# Side-chain swaps in a nanobody against 5-formyltetrahydrofolate cyclo-ligase

The starting design is a 121-residue nanobody set against 5-formyltetrahydrofolate cyclo-ligase from Pectinatus. Every structure and binding outcome here comes from computation, with nothing measured.

Target: MQNKKELRRMMLSSRRSLSSNERNIYSQSITANLINSNIYKEAAHIMAYAAMPDEVQTNMLLEKILADGKTLCIPYITDLKQGLMQAAIIKNINDLVIGTSNILTVSDNNKHYLAPEKLDLIIVPGVAFTPDKYRLGMGGGFYDRFLPQAFNAVYAGIFFSLQQVKTLPLDATDVPLDIIFTENHIWE

Starting nanobody: QVQLQESGGGLVQAGGSLRLSCAASGTTISRNTMGWYRQAPGKEREFVAAINSNDYTYYADSVKGRFTISRDNAKNTVYLQMNSLKPEDTAVYYCAVRLPFRRNLLRLSYWGQGTQVTVSS

Backbone model:
Amino acid sequence: MQNKKELRRMMLSSRRSLSSNERNIYSQSITANLINSNIYKEAAHIMAYAAMPDEVQTNMLLEKILADGKTLCIPYITDLKQGLMQAAIIKNINDLVIGTSNILTVSDNNKHYLAPEKLDLIIVPGVAFTPDKYRLGMGGGFYDRFLPQAFNAVYAGIFFSLQQVKTLPLDATDVPLDIIFTENHIWE
Amino acid sequence: QVQLQESGGGLVQAGGSLRLSCAASGTTISRNTMGWYRQAPGKEREFVAAINSNDYTYYADSVKGRFTISRDNAKNTVYLQMNSLKPEDTAVYYCAVRLPFRRNLLRLSYWGQGTQVTVSS
Repeated sequence: MQNKKELRRMMLSSRRSLSSNERNIYSQSITANLINSNIYKEAAHIMAYAAMPDEVQTNMLLEKILADGKTLCIPYITDLKQGLMQAAIIKNINDLVIGTSNILTVSDNNKHYLAPEKLDLIIVPGVAFTPDKYRLGMGGGFYDRFLPQAFNAVYAGIFFSLQQVKTLPLDATDVPLDIIFTENHIWE
Repeated sequence: QVQLQESGGGLVQAGGSLRLSCAASGTTISRNTMGWYRQAPGKEREFVAAINSNDYTYYADSVKGRFTISRDNAKNTVYLQMNSLKPEDTAVYYCAVRLPFRRNLLRLSYWGQGTQVTVSS
């Protein structure tokens, strides 16, 4: 078992090996699996990230959430050093701007937060996952600090199938996910 | 049936301390994330603290360093030790449990009735 830093490097390299076309096709399949699920259909308040280029792409998911009349929240970093973020409501995808750490988020002038306990579904990214639904993130601890505040939400990971690993080095701080969607399987 | 009963609230002077308790029945707290929330009059309910199944703890910034969440698995009880209390801490405090997700689970969380904490200057 390797330390988290080395595993992140290896898994990011593996994820980068997908062509743009493969990434888009797999991301569409993941989105379809998610939006056809009961956890999506029953959710009214959803937090989902705006994807970086090599992540599972979320543009279709974000548009679908708004088209379905659901509340969409985007991660908004409030303290980069401490790894803190909040769920910021967005009503139009075109209002996304580049924010802290060059991630797409809401503008500082238009941020409106939803209390984490009001979320029904949280879409969680990552670098690797295990079949028992632990994940390896980017190392900032943002979701591990946020998720425990969201007592009512389902924690749903979205990953490419190639991001699966047998084991992860785990810390006491690591929060397991409830369900994981890949392009070819749903881990529950 | 899962039930949570808070106790230990009351009136306290600013700078004082209180310890809240939350006795659980119908579930074993050792395998669940337990938490405390609070709601001041006219405000939304807000997160205070949580403890996961591995005993790792999380705190809102407003209470970090002053409040400590803990649990006694043998008594099936979770605690919130509140030190250096401020008038801004005045609220109804709610205990909550988050159950492990399952496809057929009717609800993910259960909440207590709350206990009033009032901090006077």

Numbering runs sequentially along each chain, without an antibody scheme. The nanobody's Thr33, Tyr37, Ala96, Arg98 and Ser109 surround Phe151, on a target loop. In CDR3, Arg98 pairs with target Asp178, and Phe101 rests on target Ile39 and Val154. Framework residues Glu44 and Arg45 form salt bridges with target Lys118 and Glu117.

Each mutant is made from, and compared with, the incumbent, the best design so far.

## p.Tyr56Asn + p.Phe101Lys

What happens when aromatics in CDR2 and CDR3 turn polar?

Prediction: Computed binding goes down sharply. Asn56 gains a hydrogen bond to the backbone of target Ala172, but Lys101 keeps only target Asp178, losing Ile39 and Val154. Uncovering those hydrophobic side chains may be costly, though neither swap is tested alone.

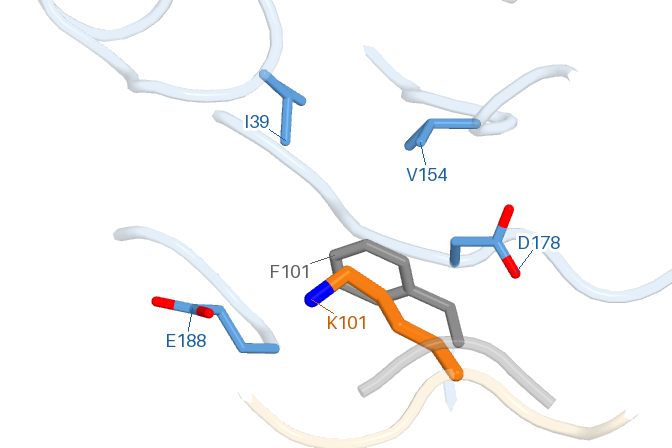
Close-up of p.Phe101Lys, with the old side chain gray, the new one orange, and target Ile39, Val154, Asp178 and Glu188 blue. Here and below, any dashes link polar atoms that lie close in one sampled model; only those that persist from model to model count as bonds in the text.

## p.Gly35Tyr

How does a ring fare in place of this CDR1 glycine?

Prediction: Predicted affinity falls steeply. Gly35 only grazes target Phe151, and with tyrosine the nanobody has no reliable placement. The ring probably needs space that Phe151 occupies.

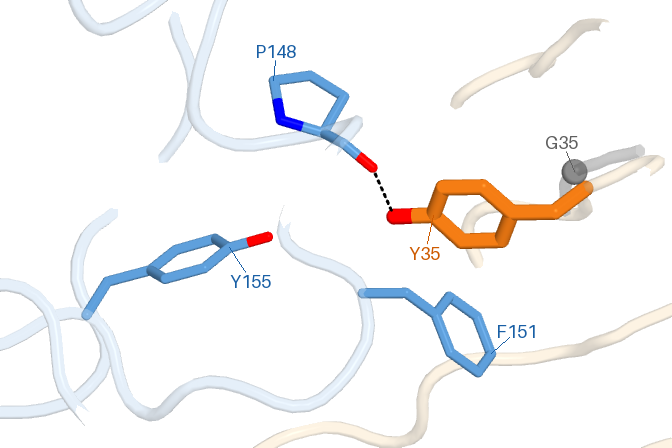
p.Gly35Tyr beside target Pro148, Phe151 and Tyr155.

## p.Phe101Ile + p.Ser109Asn

What do isoleucine and asparagine do together in CDR3?

Prediction: The mutant is predicted to bind far more weakly. Ile101 stays hydrophobic but misses target Ile39. Asn109 adds a hydrogen bond to the backbone of target Phe151, while framework Tyr37 loses its bond to target Gln149 and Arg45 leaves target Glu117. Either swap could be responsible.

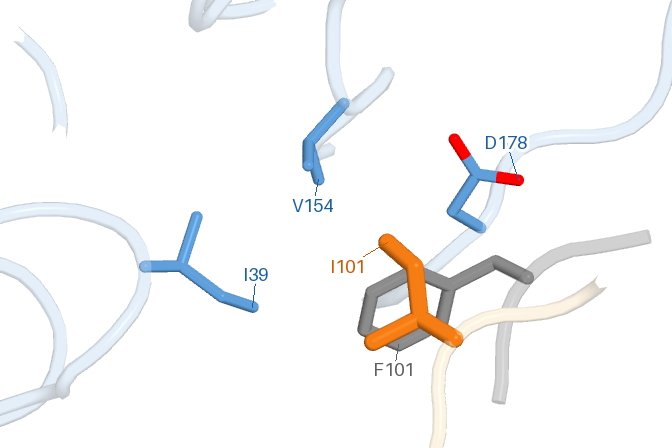
p.Phe101Ile with target Ile39, Val154 and Asp178.

## p.Asn52Glu + p.Arg103Thr

What if CDR2 gains a charge and CDR3 loses one?

Prediction: Computed binding holds about steady. Glu52 merely brushes target Pro148 and Val175, where asparagine had no lasting contact. Thr103 replaces a salt bridge to target Glu188 with a hydrogen bond, suggesting that the charge pair is dispensable.

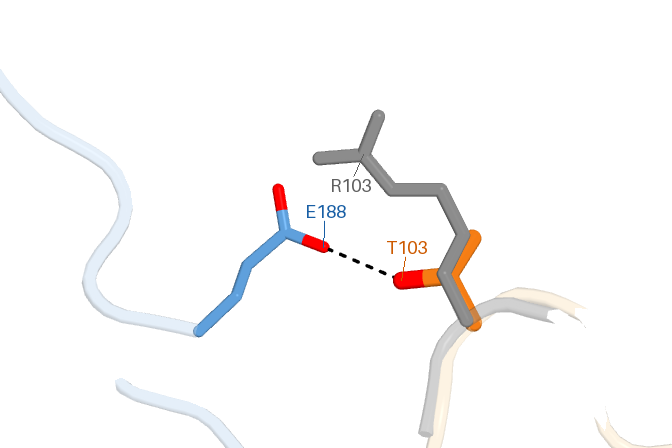
p.Arg103Thr facing target Glu188.

## p.Ser109Asn

What does this CDR3 swap do alone?

Prediction: Predicted affinity falls a long way. Asn109 keeps serine's hydrogen bond to target Asn152 and adds one to the Phe151 backbone, but no longer nestles against Phe151. The nanobody's Arg45 also loses its salt bridge. The larger side chain may fit poorly despite the extra bond.

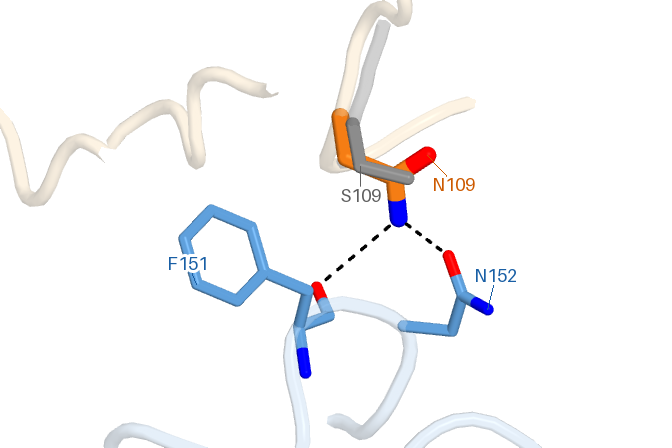
p.Ser109Asn next to target Phe151 and Asn152.

## p.Ser109Leu

How does a hydrophobic residue fare at the same spot?

Prediction: Computed binding goes down heavily, and the model cannot settle on a placement. Leucine lacks the hydroxyl that serine offers target Asn152. Since polar asparagine also suffers here, size looks like the shared problem.

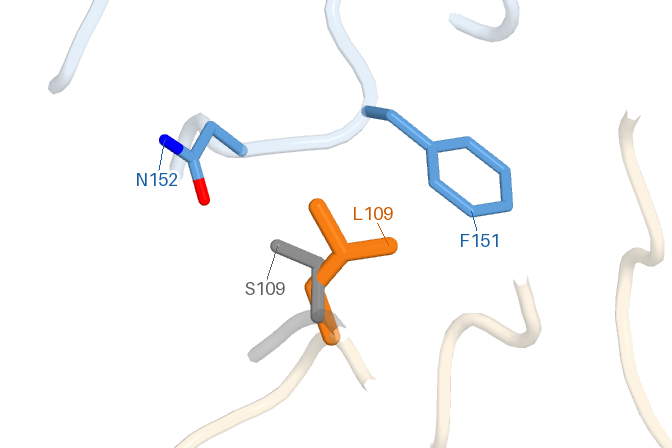
p.Ser109Leu alongside target Phe151 and Asn152.

## p.Asn54Arg

What comes of a long, positive side chain in CDR2?

Prediction: Predicted affinity rises, and this mutant becomes the incumbent. Asn54 has no lasting target contact, whereas Arg54 hydrogen-bonds to target Tyr134 and the backbone of Asp174. Arginine's reach and hydrogen-bond donors plausibly suit this acidic stretch.

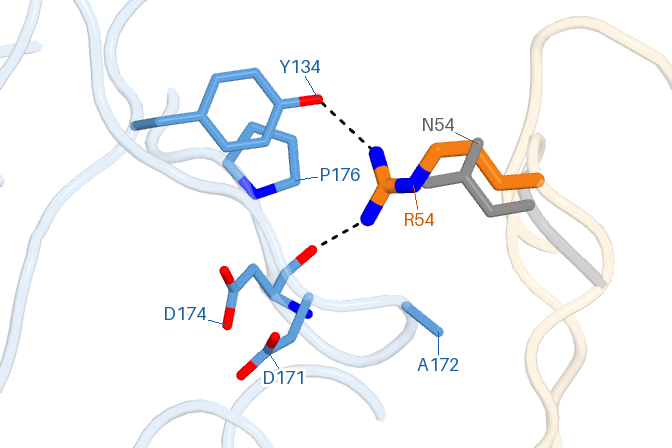
p.Asn54Arg near target Tyr134, Asp171, Ala172 and Asp174.

## p.Arg98Leu + p.Phe101Asn

What if one CDR3 residue turns hydrophobic and another polar?

Prediction: This mutant is predicted to bind much more weakly, with no dependable placement. Leucine cannot reproduce Arg98's salt bridge to target Asp178 or its hydrogen bonds to Tyr155 and the Ala153 backbone. Asparagine, meanwhile, removes the nanobody's Phe101 ring. The two costs cannot be separated.

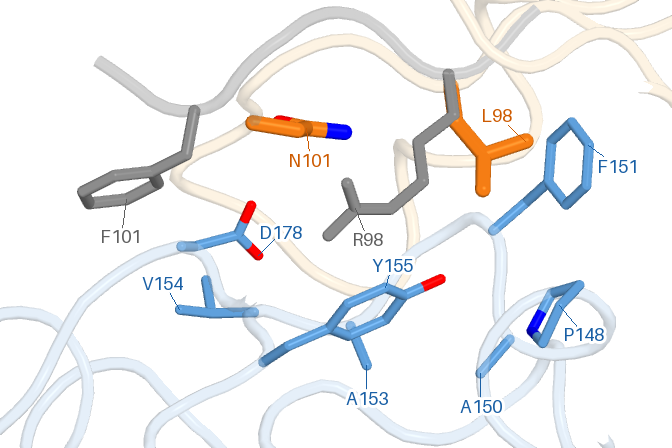
p.Arg98Leu + p.Phe101Asn laid onto the earlier design's pose, with target Phe151, Val154, Tyr155 and Asp178.

## p.Arg54Asp + p.Tyr58Ser

How does CDR2 respond to a reversed charge and a smaller side chain?

Prediction: Computed binding goes down. Asp54 loses both of arginine's hydrogen bonds and only skims target Tyr134. Ser58 still meets target Pro148 but drops the bond to the Thr173 backbone. A negative charge near target Asp171 and Asp174 may contribute.

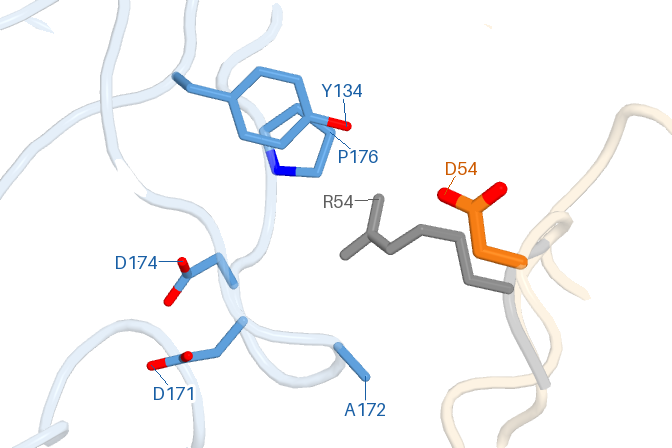
p.Arg54Asp near target Tyr134, Asp171 and Asp174.

## p.Arg31Ile

What does trading charge for a branched side chain do in CDR1?

Prediction: Predicted affinity is essentially unchanged. Neither residue holds a steady contact with the target, which likely explains the indifference. The incumbent keeps Arg31.

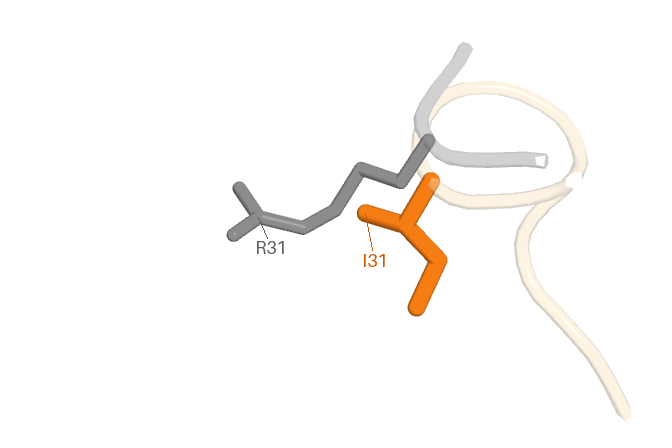
p.Arg31Ile, with no target residue close enough to draw.

## p.Gly35Ile + p.Phe101Gly

What if CDR1 gains bulk while CDR3 sheds it?

Prediction: Computed binding goes down drastically, and the placement becomes uncertain. Ile35 may crowd target Phe151, while Gly101 has no side chain to cover target Ile39 and Val154. Either could suffice.

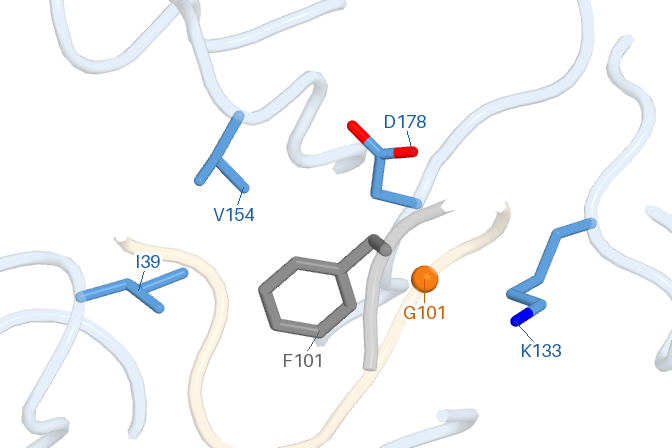
p.Phe101Gly with target Ile39, Val154 and Asp178.

## p.Tyr58Val

How does valine compare with this CDR2 tyrosine?

Prediction: The mutant is predicted to bind more tightly and becomes the incumbent, carrying Arg54 and Val58. Valine stays against target Pro148 but gives up the Thr173 backbone bond, and the nanobody's Arg45 loses its salt bridge. Nearby, Arg54 bonds to the backbone of target Asp171, and the nanobody's Tyr56 to that of target Asp144. The smaller residue may let its neighbors settle closer.

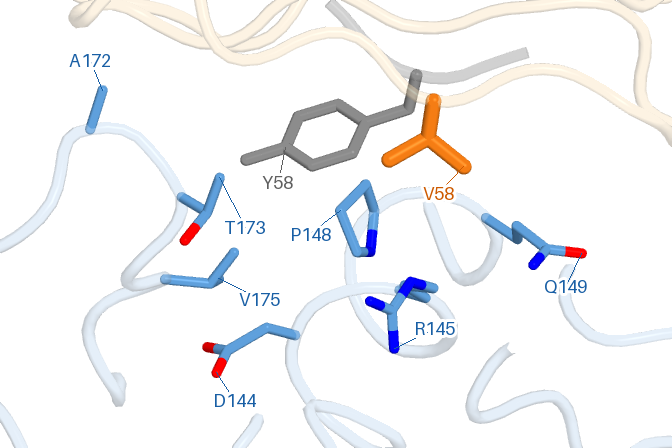
p.Tyr58Val among target Asp144, Pro148, Thr173 and Val175.

## p.Ser53Thr + p.Phe101Leu

What follows from conservative swaps in CDR2 and CDR3?

Prediction: Predicted affinity falls sharply. Position 53 stays clear of the target, and Leu101, like isoleucine, misses target Ile39. The nanobody's new bonds to target Asp144 and Asp171 also vanish. Losing the ring is a plausible cause, but Thr53 could disturb CDR2.

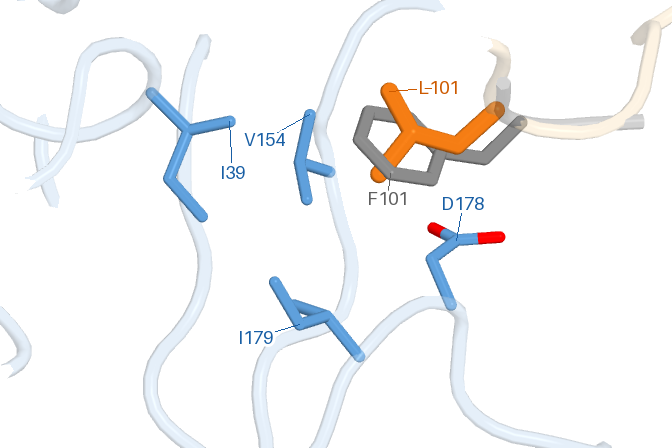
p.Phe101Leu with target Ile39, Val154, Asp178 and Ile179.

## p.Leu106Ile + p.Ser109Gly

What if CDR3 takes an isomer at one position and glycine at another?

Prediction: Computed binding goes up, and both swaps join the incumbent. Ile106 lies against target Ile39, Glu42 and Val154, where leucine had no steady contact. Gly109 hydrogen-bonds through its backbone to target Phe151 and Asn152. The nanobody's Phe101 and Asn104 also reach target Ile179 and Asn38, respectively, though Arg103 loses its salt bridge. CDR3 appears to sit closer, but neither swap can claim the credit alone.

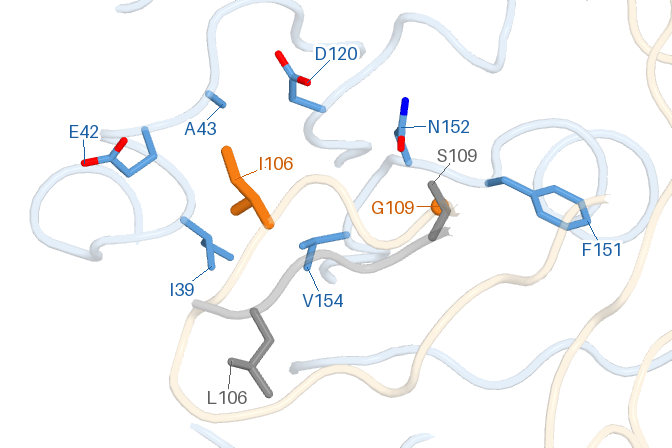
p.Leu106Ile + p.Ser109Gly, the old binder laid onto the new pose, with target Ile39, Glu42, Phe151, Asn152 and Val154.

## p.Gly35Ala

What does a single methyl group do at this CDR1 position?

Prediction: The mutant is predicted to bind far more weakly. Ala35 makes fuller contact with target Phe151, but the nanobody's Ala50 loses that ring and Tyr56 leaves target Asp144. Even a methyl seems to crowd the space, consistent with tyrosine and isoleucine here.

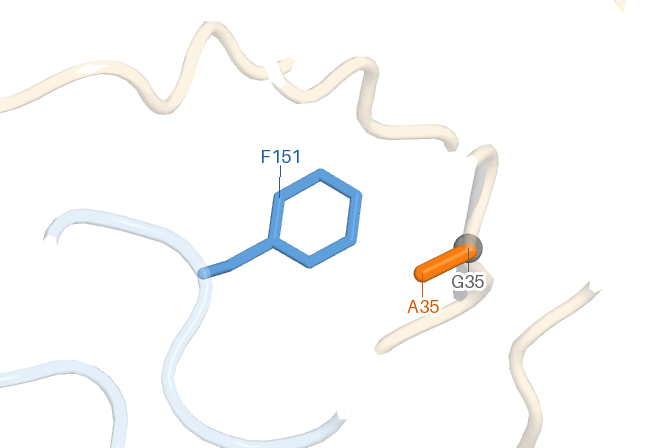
p.Gly35Ala against target Phe151.

## p.Gly109Asn

How does asparagine fare in the revised CDR3?

Prediction: Computed binding goes down steeply. Asn109 bonds to target Asn152 but loses glycine's backbone pairing with Phe151, and the nanobody's Tyr56 and Phe101 lose contacts too. Again, the position appears short of room.

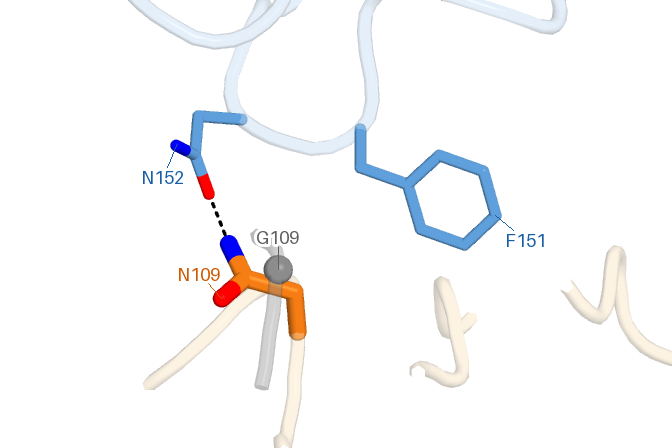
p.Gly109Asn beside target Phe151 and Asn152.

## p.Leu105Thr

What happens when this CDR3 leucine becomes smaller and polar?

Prediction: Predicted affinity stays about level, so the incumbent keeps Leu105. Both residues only graze target Ile39 and Val154. The nanobody's Arg107 gains contact with target Asn152, without evident benefit.

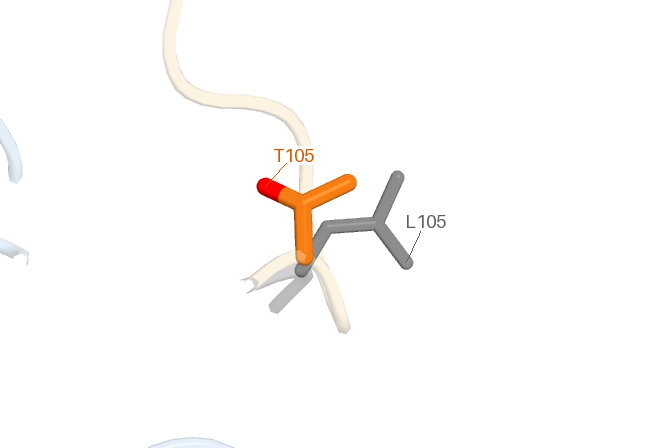
p.Leu105Thr, with no target residue drawn.

## The final design

The best design carries p.Asn54Arg + p.Tyr58Val + p.Leu106Ile + p.Ser109Gly. It is predicted to bind far more tightly than the start, with a confidently modelled interface.

Final nanobody: QVQLQESGGGLVQAGGSLRLSCAASGTTISRNTMGWYRQAPGKEREFVAAINSRDYTVYADSVKGRFTISRDNAKNTVYLQMNSLKPEDTAVYYCAVRLPFRRNLIRLGYWGQGTQVTVSS

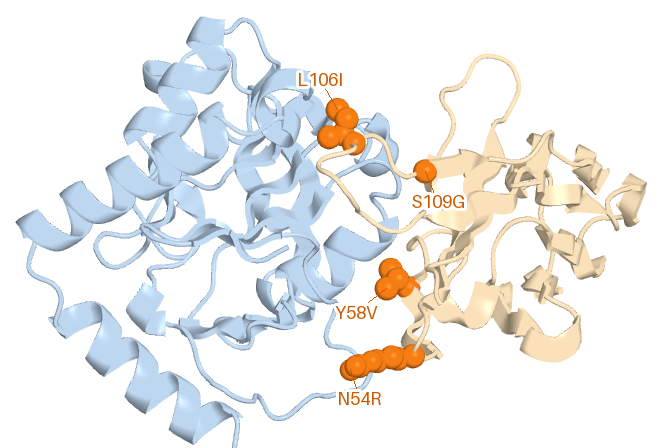
The final complex, with the target pale blue, the nanobody pale orange and side chains that differ from the start as orange spheres.

## What this target wants

The predictions favor a snug pocket around target Phe151, lined by the nanobody's Thr33, Tyr37, Ala50, Ala96, Arg98 and Trp111, with glycine at 35 leaving room. Position 109 should be very small, letting CDR3's backbone pair with target Phe151 and Asn152.

They also favor hydrophobic cover from Phe101 and Ile106 over target Ile39 and Val154, and Arg98 opposite target Asp178, although these positions are only ever swapped alongside others. In CDR2, compact valine at 58 suits target Pro148. Arginine is favored at 54, though its hydrogen bonds do not persist in the final model. Nanobody positions 31, 52, 103 and 105 tolerate the swaps tried.

The predictions argue against any side chain at 35, asparagine or leucine at 109, and giving up the ring at 101. An added hydrogen bond is not expected to make up for crowding near target Phe151.